# Redesigning a minibinder against a Streptomyces DUF7716 protein

The target, a DUF7716 domain-containing protein from Streptomyces (possibly one domain of it): MTLESVLRSINEIDDELIIYVPQAGHLSLASNVELLSLASVENVDPNLRYLLEVQLAKDVIETWSEWRNGTVPTVEEMFAAISYYAEWDSYIPVES

The starting design, an 81-residue minibinder: QIVQTKRIKEPDPDGNAVFRIRNLDPSRRYRATARVYYPDGSQEDVPPEARFEDGEMTVIVRAEYVPPGAVVRARVTQLPQ

A model of the two together, with the target as the first chain:
Amino acid sequence: MTLESVLRSINEIDDELIIYVPQAGHLSLASNVELLSLASVENVDPNLRYLLEVQLAKDVIETWSEWRNGTVPTVEEMFAAISYYAEWDSYIPVES
Amino acid sequence: QIVQTKRIKEPDPDGNAVFRIRNLDPSRRYRATARVYYPDGSQEDVPPEARFEDGEMTVIVRAEYVPPGAVVRARVTQLPQ
């Protein structure tokens, strides 16, 4: 499955799963994603890296929307918000 | 060493932001910090109240530090022995 498909269906995905992405290459909406449980993380393929938990991704998307008066983000806006959070450990600010 | 960070987007009915971490080592010591994030990209440290009992840490940020529209995150750090 792709990161795009995960973000489009994020509200239907179990909060307790964790998003893993390929170690190599640029992260993109086309990136192949693995959704792993805590029980599975001890045996994670070394070619994968932790991106963030599903519950945290939902939080980031909800915060983006809440700060912009309930605007529904496009998948590209979701990706930007998630990428910013993964890099900066912070929520992407509202542009003034 | 940072043990966990977690945000609380919607405070409890009294407005306080509450965060819990379980399964900590009861023989170790921990410090809690909290930070508020604003839509303009600014952020500030705010004082938390922390309780540690039976391997569970409860971190509370009082309502007076949680303005509307802000997001609060708590961070728990394990202290050196």

The target's site combines helical residues (Q55, L56, D59, E62, T63, E66, W67, Y85 and W88) with loop residues (D89, S90, Y91, P93 and V94). It offers acidic side chains for salt bridges and aromatic ones for packing.

At the start, the binder's R7 and K9 pair with the target's D59 and E62, while its R73 and R75 pair with D89. Binder residues Y37, P39 and V71 lie against the target's W67, which also forms a hydrogen bond with the backbone of binder G69.

All structures and binding outcomes here are computed, and none has been checked by experiment. Each mutant is built on, and compared with, the best design so far, called the working design.

## K6S/V71M/R75Y

With K6S/V71M/R75Y, the binder is predicted to hold the target less tightly. Before the swaps, binder K6 on strand 1 only grazes the target's Q55. On strand 7, V71 rests against the target's W67 and Y91, and R75 forms a salt bridge with D89. Methionine needs more room than valine and tyrosine lacks arginine's charge, so either could be costly. The mutant has no reliable pose to inspect and is set aside.

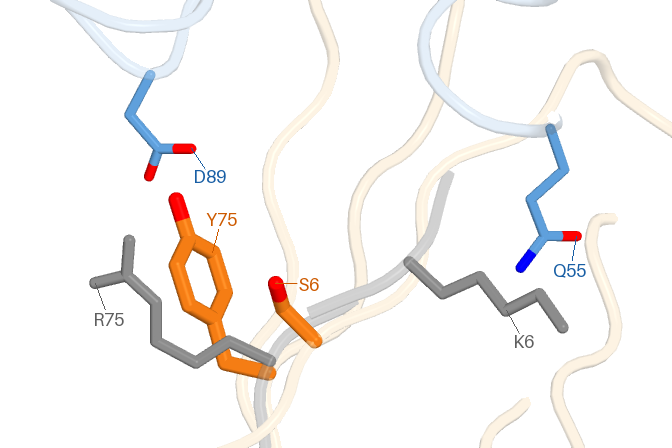
K6S and R75Y near target Q55 and D89, with the mutant overlaid on the earlier pose, old side chains in gray, new ones in orange and target residues in blue. Only one of the repeated predictions is pictured each time, with dashes for its possible hydrogen bonds; the description keeps to bonds found in a majority of the models.

## K6S

With K6S in place, the target is predicted to be engaged about as well as by the working design. Serine, like lysine, only brushes the target's Q55, although binder P39 loses its packing against V94. This suggests that position 6 contributes little, and that the previous loss involves V71M, R75Y or both. The working design keeps K6.

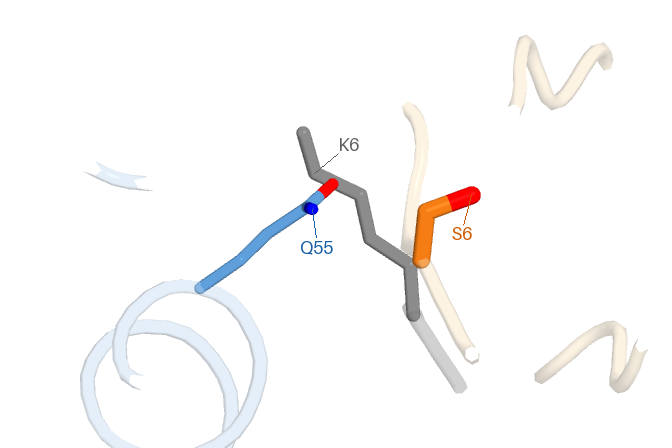
K6S beside target Q55, with the old binder overlaid on the new pose.

## K9P/Y37N

There is reason to expect that K9P/Y37N weakens binding. In the working design, K9 reaches from a loop to the target's E62, and Y37 on strand 3 lies against the target's W67, S90 and Y91. Proline removes the charge and restricts the loop, while asparagine replaces a broad ring with a small polar group. Either may matter, but no dependable pose emerges, and neither swap is kept.

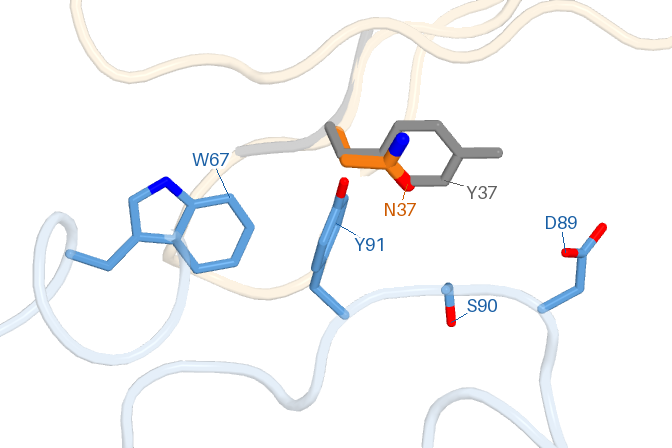
Y37N with target W67, D89, S90 and Y91.

## P39M/V71W/R75N

As a result of P39M/V71W/R75N, predicted affinity decreases. Binder P39, in a loop, sits against the target's W67 and V94 and forms a backbone-to-backbone hydrogen bond with V94. Methionine may loosen that loop, tryptophan may crowd the space V71 fills, and asparagine cannot replace R75's salt bridge. With the pose uncertain, these remain possibilities, and the working design stands.

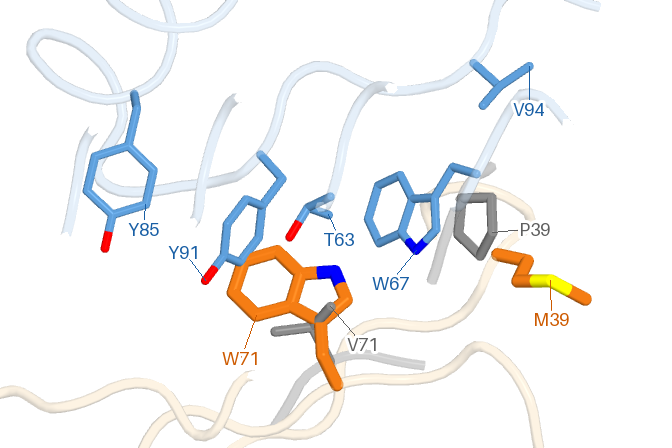
V71W and P39M near target T63, W67, Y85, Y91 and V94, with the mutant overlaid on the earlier pose.

## R73K

With R73K, the modelled binder appears to grip the target more tightly. On strand 7, R73 hydrogen-bonds to the target's Y85 and to the backbone of D89, and also forms a salt bridge with D89. Lysine retains the positive charge and the bond to Y85 but gives up the D89 interactions, so the contacts do not explain the gain. R73K enters the working design.

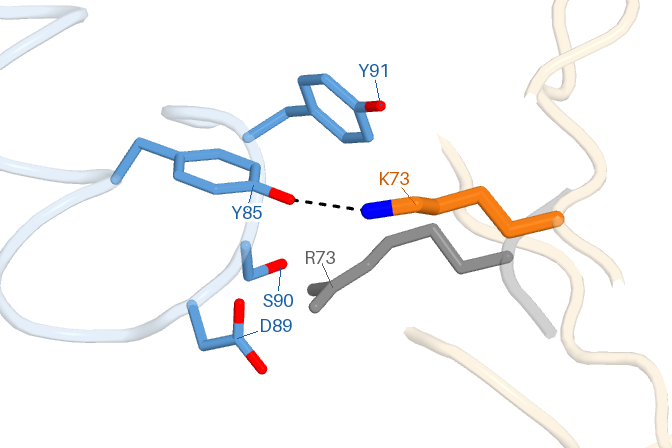
R73K with target Y85, D89, S90 and Y91.

## K9L/Y37R

With K9L/Y37R in place, the target is predicted to be engaged far less well than by the working design. There, binder K9 lies along the target's E62 and E66 and forms salt bridges with both, which leucine cannot do. Arginine at 37 puts a flexible, charged chain where a ring meets the target's W67 and Y91. Both changes are plausible causes, though the mutant finds no convincing pose. It is discarded.

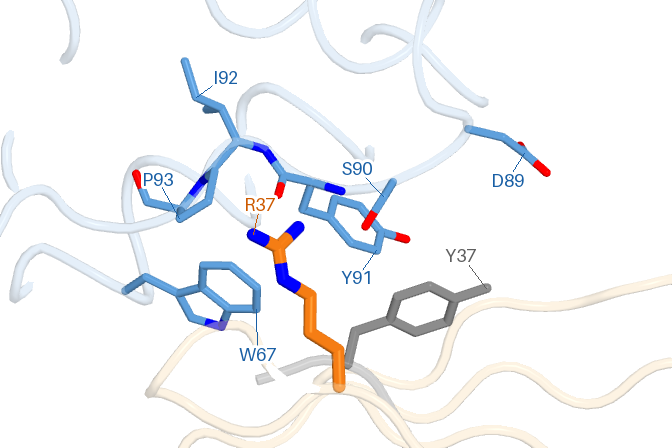
Y37R near target W67, D89, S90, Y91, I92 and P93, with the mutant overlaid on the earlier pose.

## G41A

There is reason to expect that G41A makes binding much weaker. Binder G41, on strand 4, makes only glancing contact with the target's P93, yet adding a methyl group leaves no trustworthy pose. That light contact does not account for such a large loss. Glycine may permit a backbone shape that alanine disfavors, or there may be no room for a side chain. G41 stays.

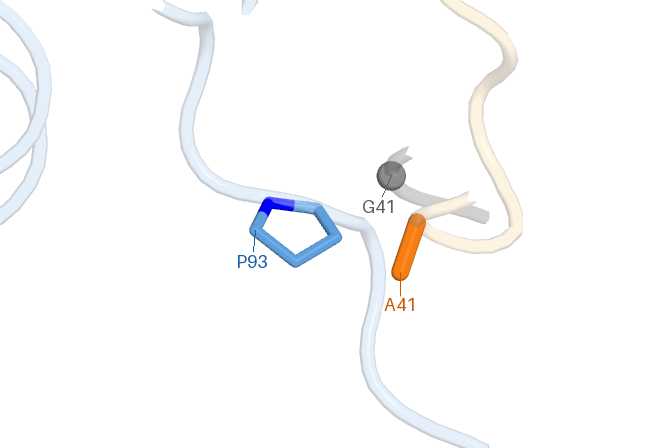
G41A beside target P93.

## P39I

As a result of P39I, predicted affinity falls sharply. Isoleucine is nonpolar like proline, but the mutant has no well-defined pose against the target's W67 and V94. Hydrophobicity alone therefore seems insufficient here. Proline's ring restrains the backbone and may position its carbonyl for the hydrogen bond with V94. P39 is retained.

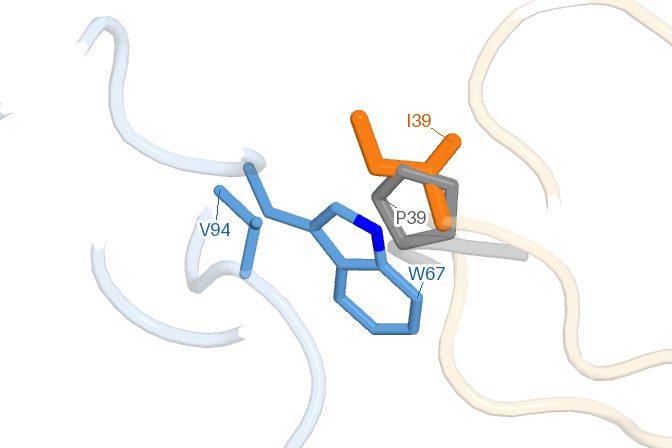
P39I with target W67 and V94.

## Y37F/Q43R

With Y37F/Q43R, the binder is predicted to bind the target more tightly. F37 preserves the packing against the target's W67, S90 and Y91, so tyrosine's hydroxyl seems dispensable. On strand 4, Q43 only skims the target's S90, whereas the longer R43 hydrogen-bonds to the backbone of D89. Binder K73 also gains a salt bridge with the target's D59. These added polar contacts may help, but the swaps cannot be credited separately. Both join the working design.

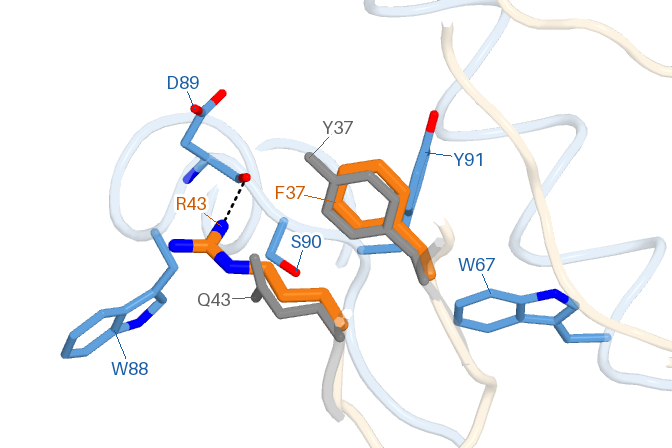
Y37F and Q43R with target W67, W88, D89, S90 and Y91.

## K9D/K73R

With K9D/K73R in place, the target is predicted to be engaged far better than by the working design. R73 gives up lysine's salt bridge with the target's D59 and its packing on Y91, keeps the bond to Y85, and recovers the salt bridge and backbone hydrogen bond with D89. Meanwhile, D9 replaces a salt bridge to the target's E62 with a negative charge near D59 and E62, which would ordinarily be unfavorable.

Strand 1 adjusts as well. Binder T5 now packs against the target's L56, while R7 bonds through its backbone to D59 and moves its salt bridge from D59 to E62. Binder R43 loses its bond to D89. The new contacts may outweigh the repulsion, but since lysine did better at 73 earlier, arginine cannot simply take the credit. Both swaps are carried forward.

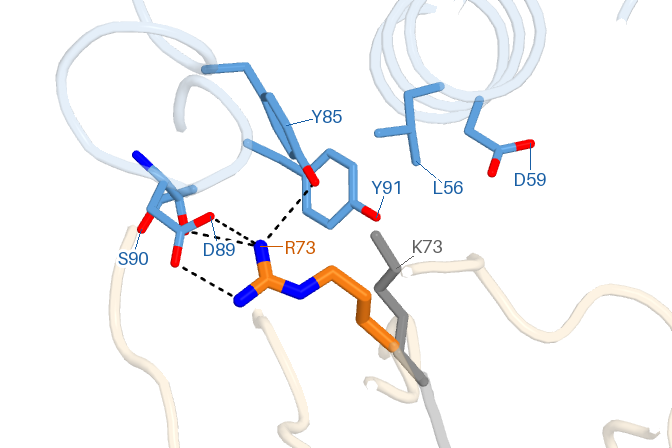
K73R with target L56, D59, Y85, D89, S90 and Y91.

## P39F/R73Q

There is reason to expect that P39F/R73Q greatly weakens binding. F39 still lies against the target's W67 and V94, but the backbone hydrogen bond with V94 disappears. The neutral Q73 bonds to the target's Y85 and Y91 and lets go of D89.

Elsewhere, binder T5 trades its backbone bond to the target's Q55 for bonds to E53, I2 meets the target's Y50, and R43 loses a bond to S90. Binder D9 no longer sits near D59. The binder seems to settle differently, with new contacts that fail to make up for the old. The mutant is dropped.

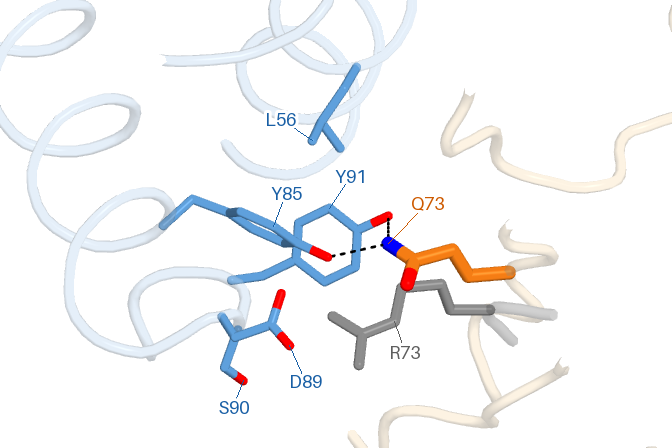
R73Q with target L56, Y85, D89, S90 and Y91.

## D9E/F37W

As a result of D9E/F37W, predicted affinity drops steeply. Glutamate keeps the negative charge near the target's D59 and E62 and extends its reach. Tryptophan keeps position 37 aromatic, but its larger ring system may not fit against the target's W67, S90 and Y91. Without a reliable pose, repulsion and crowding cannot be told apart. The working design is unchanged.

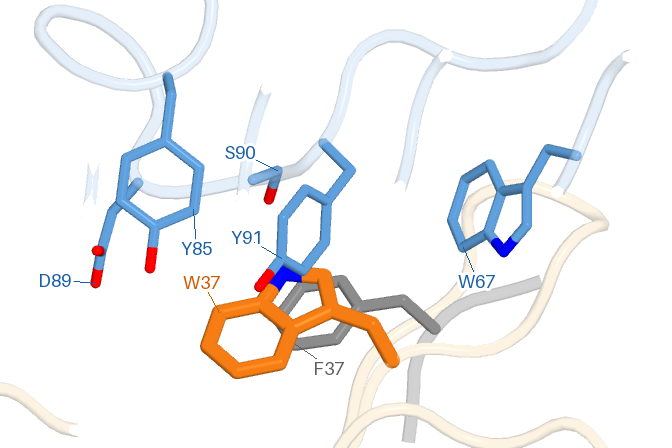
F37W with target W67, Y85, D89, S90 and Y91.

## R73I/R75L

With R73I/R75L, the binder is predicted to hold the target far less tightly. Both strand 7 arginines form salt bridges with the target's D89, and R73 also bonds to Y85. Nonpolar side chains can replace none of these interactions, and no credible pose remains. The mutant with R73K improved while losing D89 contacts at 73, but it retained R75 and both positive charges, so this patch probably needs polar, preferably basic, partners. Both arginines stay.

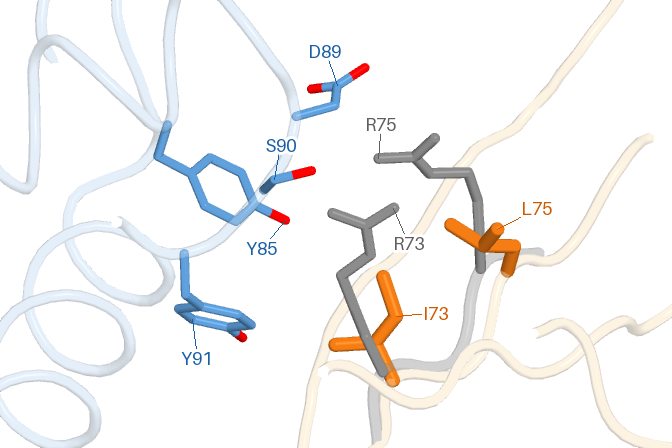
R73I and R75L with target Y85, D89, S90 and Y91.

## P39I/V71M

With P39I/V71M in place, the target is predicted to be engaged much less well than by the working design. Both swaps enlarge binder residues that rest on the target's W67, and the resulting pose is uncertain. Because P39I alone caused a large loss earlier, this mutant says little about methionine at 71. Neither swap is adopted.

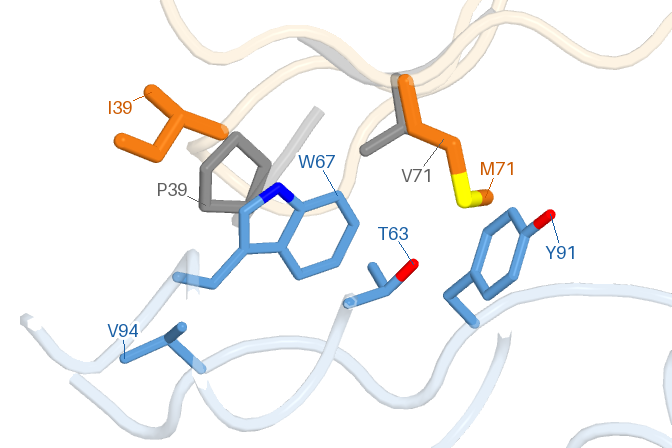
V71M and P39I near target T63, W67, Y91 and V94, with the mutant overlaid on the earlier pose.

## F37S/R75Q

There is reason to expect that F37S/R75Q makes binding far weaker. S37 still touches the target's W67 and Y91 but loses S90, and it offers much less surface than a phenyl ring. Q75 loses the salt bridge with the target's D89 and finds no lasting partner.

Binder R35 gains a bond to the D89 backbone and D9 is no longer close to D59, but T5 comes off the target's L56. Reduced packing and the missing salt bridge probably outweigh the gains. The working design stands.

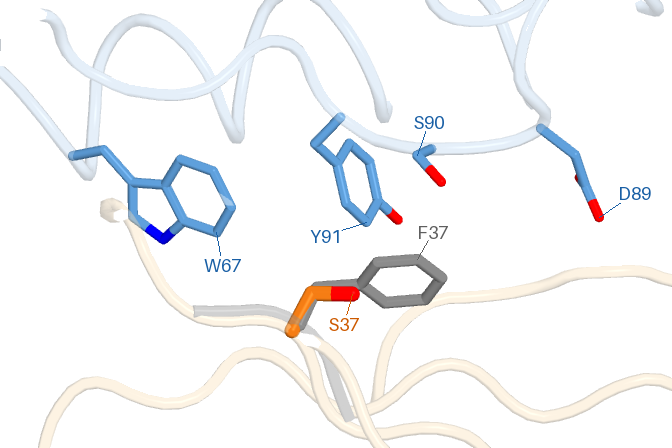
F37S with target W67, D89, S90 and Y91.

## R7K/R73Y

As a result of R7K/R73Y, predicted affinity decreases greatly. On strand 1, binder R7 lies against the target's D59, bonds to it through the backbone, hydrogen-bonds to T63 and forms salt bridges with E62 and E66. Lysine keeps the charge but lacks the broad guanidinium group that can span several partners. Tyrosine at 73 is bulky and cannot form the salt bridge with D89. Either could explain the loss of a clear pose, and both are rejected.

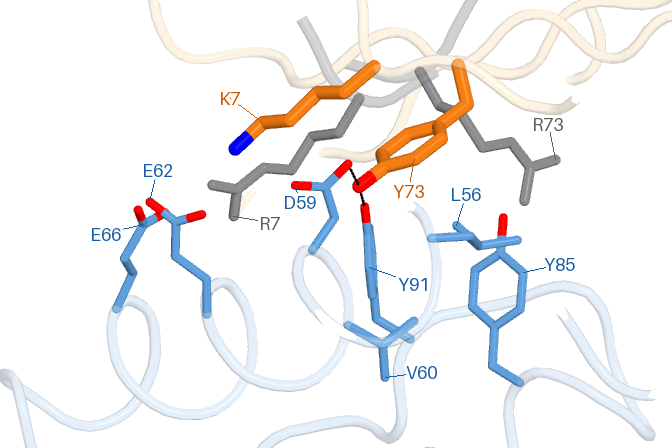
R7K and R73Y with target L56, D59, V60, E62, E66, Y85 and Y91.

## D9K/P11A/D40G

With D9K/P11A/D40G, the modelled binder appears to bind the target more tightly. K9 turns the like-charge encounter with the target's D59 and E62 into salt bridges, while binder R7 gives up its own bridge to E62. The other swaps also lie in loops: position 11 has no persistent target contact before or after, and position 40 continues to graze the target's P93. Charge complementarity is an appealing explanation, but altered loop flexibility may contribute too. All three swaps are kept.

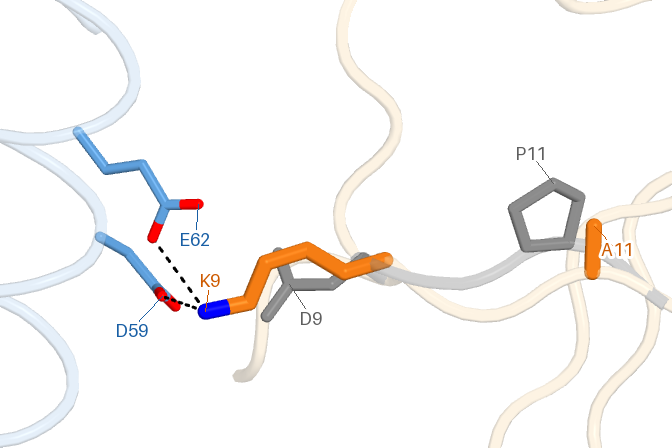
D9K and P11A with target D59 and E62.

## The final design

The last mutant is the best overall: QIVQTKRIKEADPDGNAVFRIRNLDPSRRYRATARVFYPGGSREDVPPEARFEDGEMTVIVRAEYVPPGAVVRARVTQLPQ

It differs from the start by P11A/Y37F/D40G/Q43R, since positions 9 and 73 have returned to their original residues. Its interface is modelled with confidence, and its predicted binding is far better than that of the starting design.

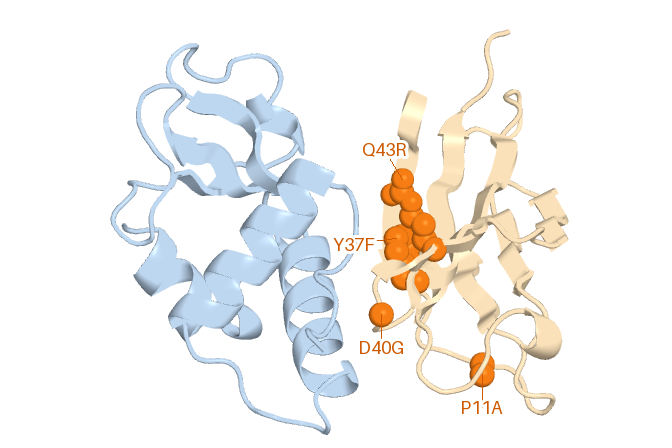
The final complex, with the target in pale blue, the binder in pale orange and side chains that differ from the start as orange spheres.

## What this target wants from a binder

The predictions favor a snug nonpolar patch against the target's W67 and Y91, made from phenylalanine or tyrosine at binder position 37, proline at 39 and valine at 71. Backbone hydrogen bonds support it, from P39 to the target's V94 and from G69 to W67.

Around this patch, they favor basic side chains facing the target's acids. Binder R7 and K9 serve D59, E62 and E66, beside T5 on Q55 and L56, although aspartate at 9 also appears in an improved mutant. Binder R73 and R75 serve D89, with R73 also reaching Y85 and R43 bonding to S90. Lysine is a workable alternative at 73.

The clearest swaps to avoid are G41A and P39I, each of which sharply lowers predicted affinity on its own. The predictions also disfavor small, charged or oversized residues at 37, larger ones at 71, and neutral ones at 73 or 75, though that evidence comes only from combined swaps.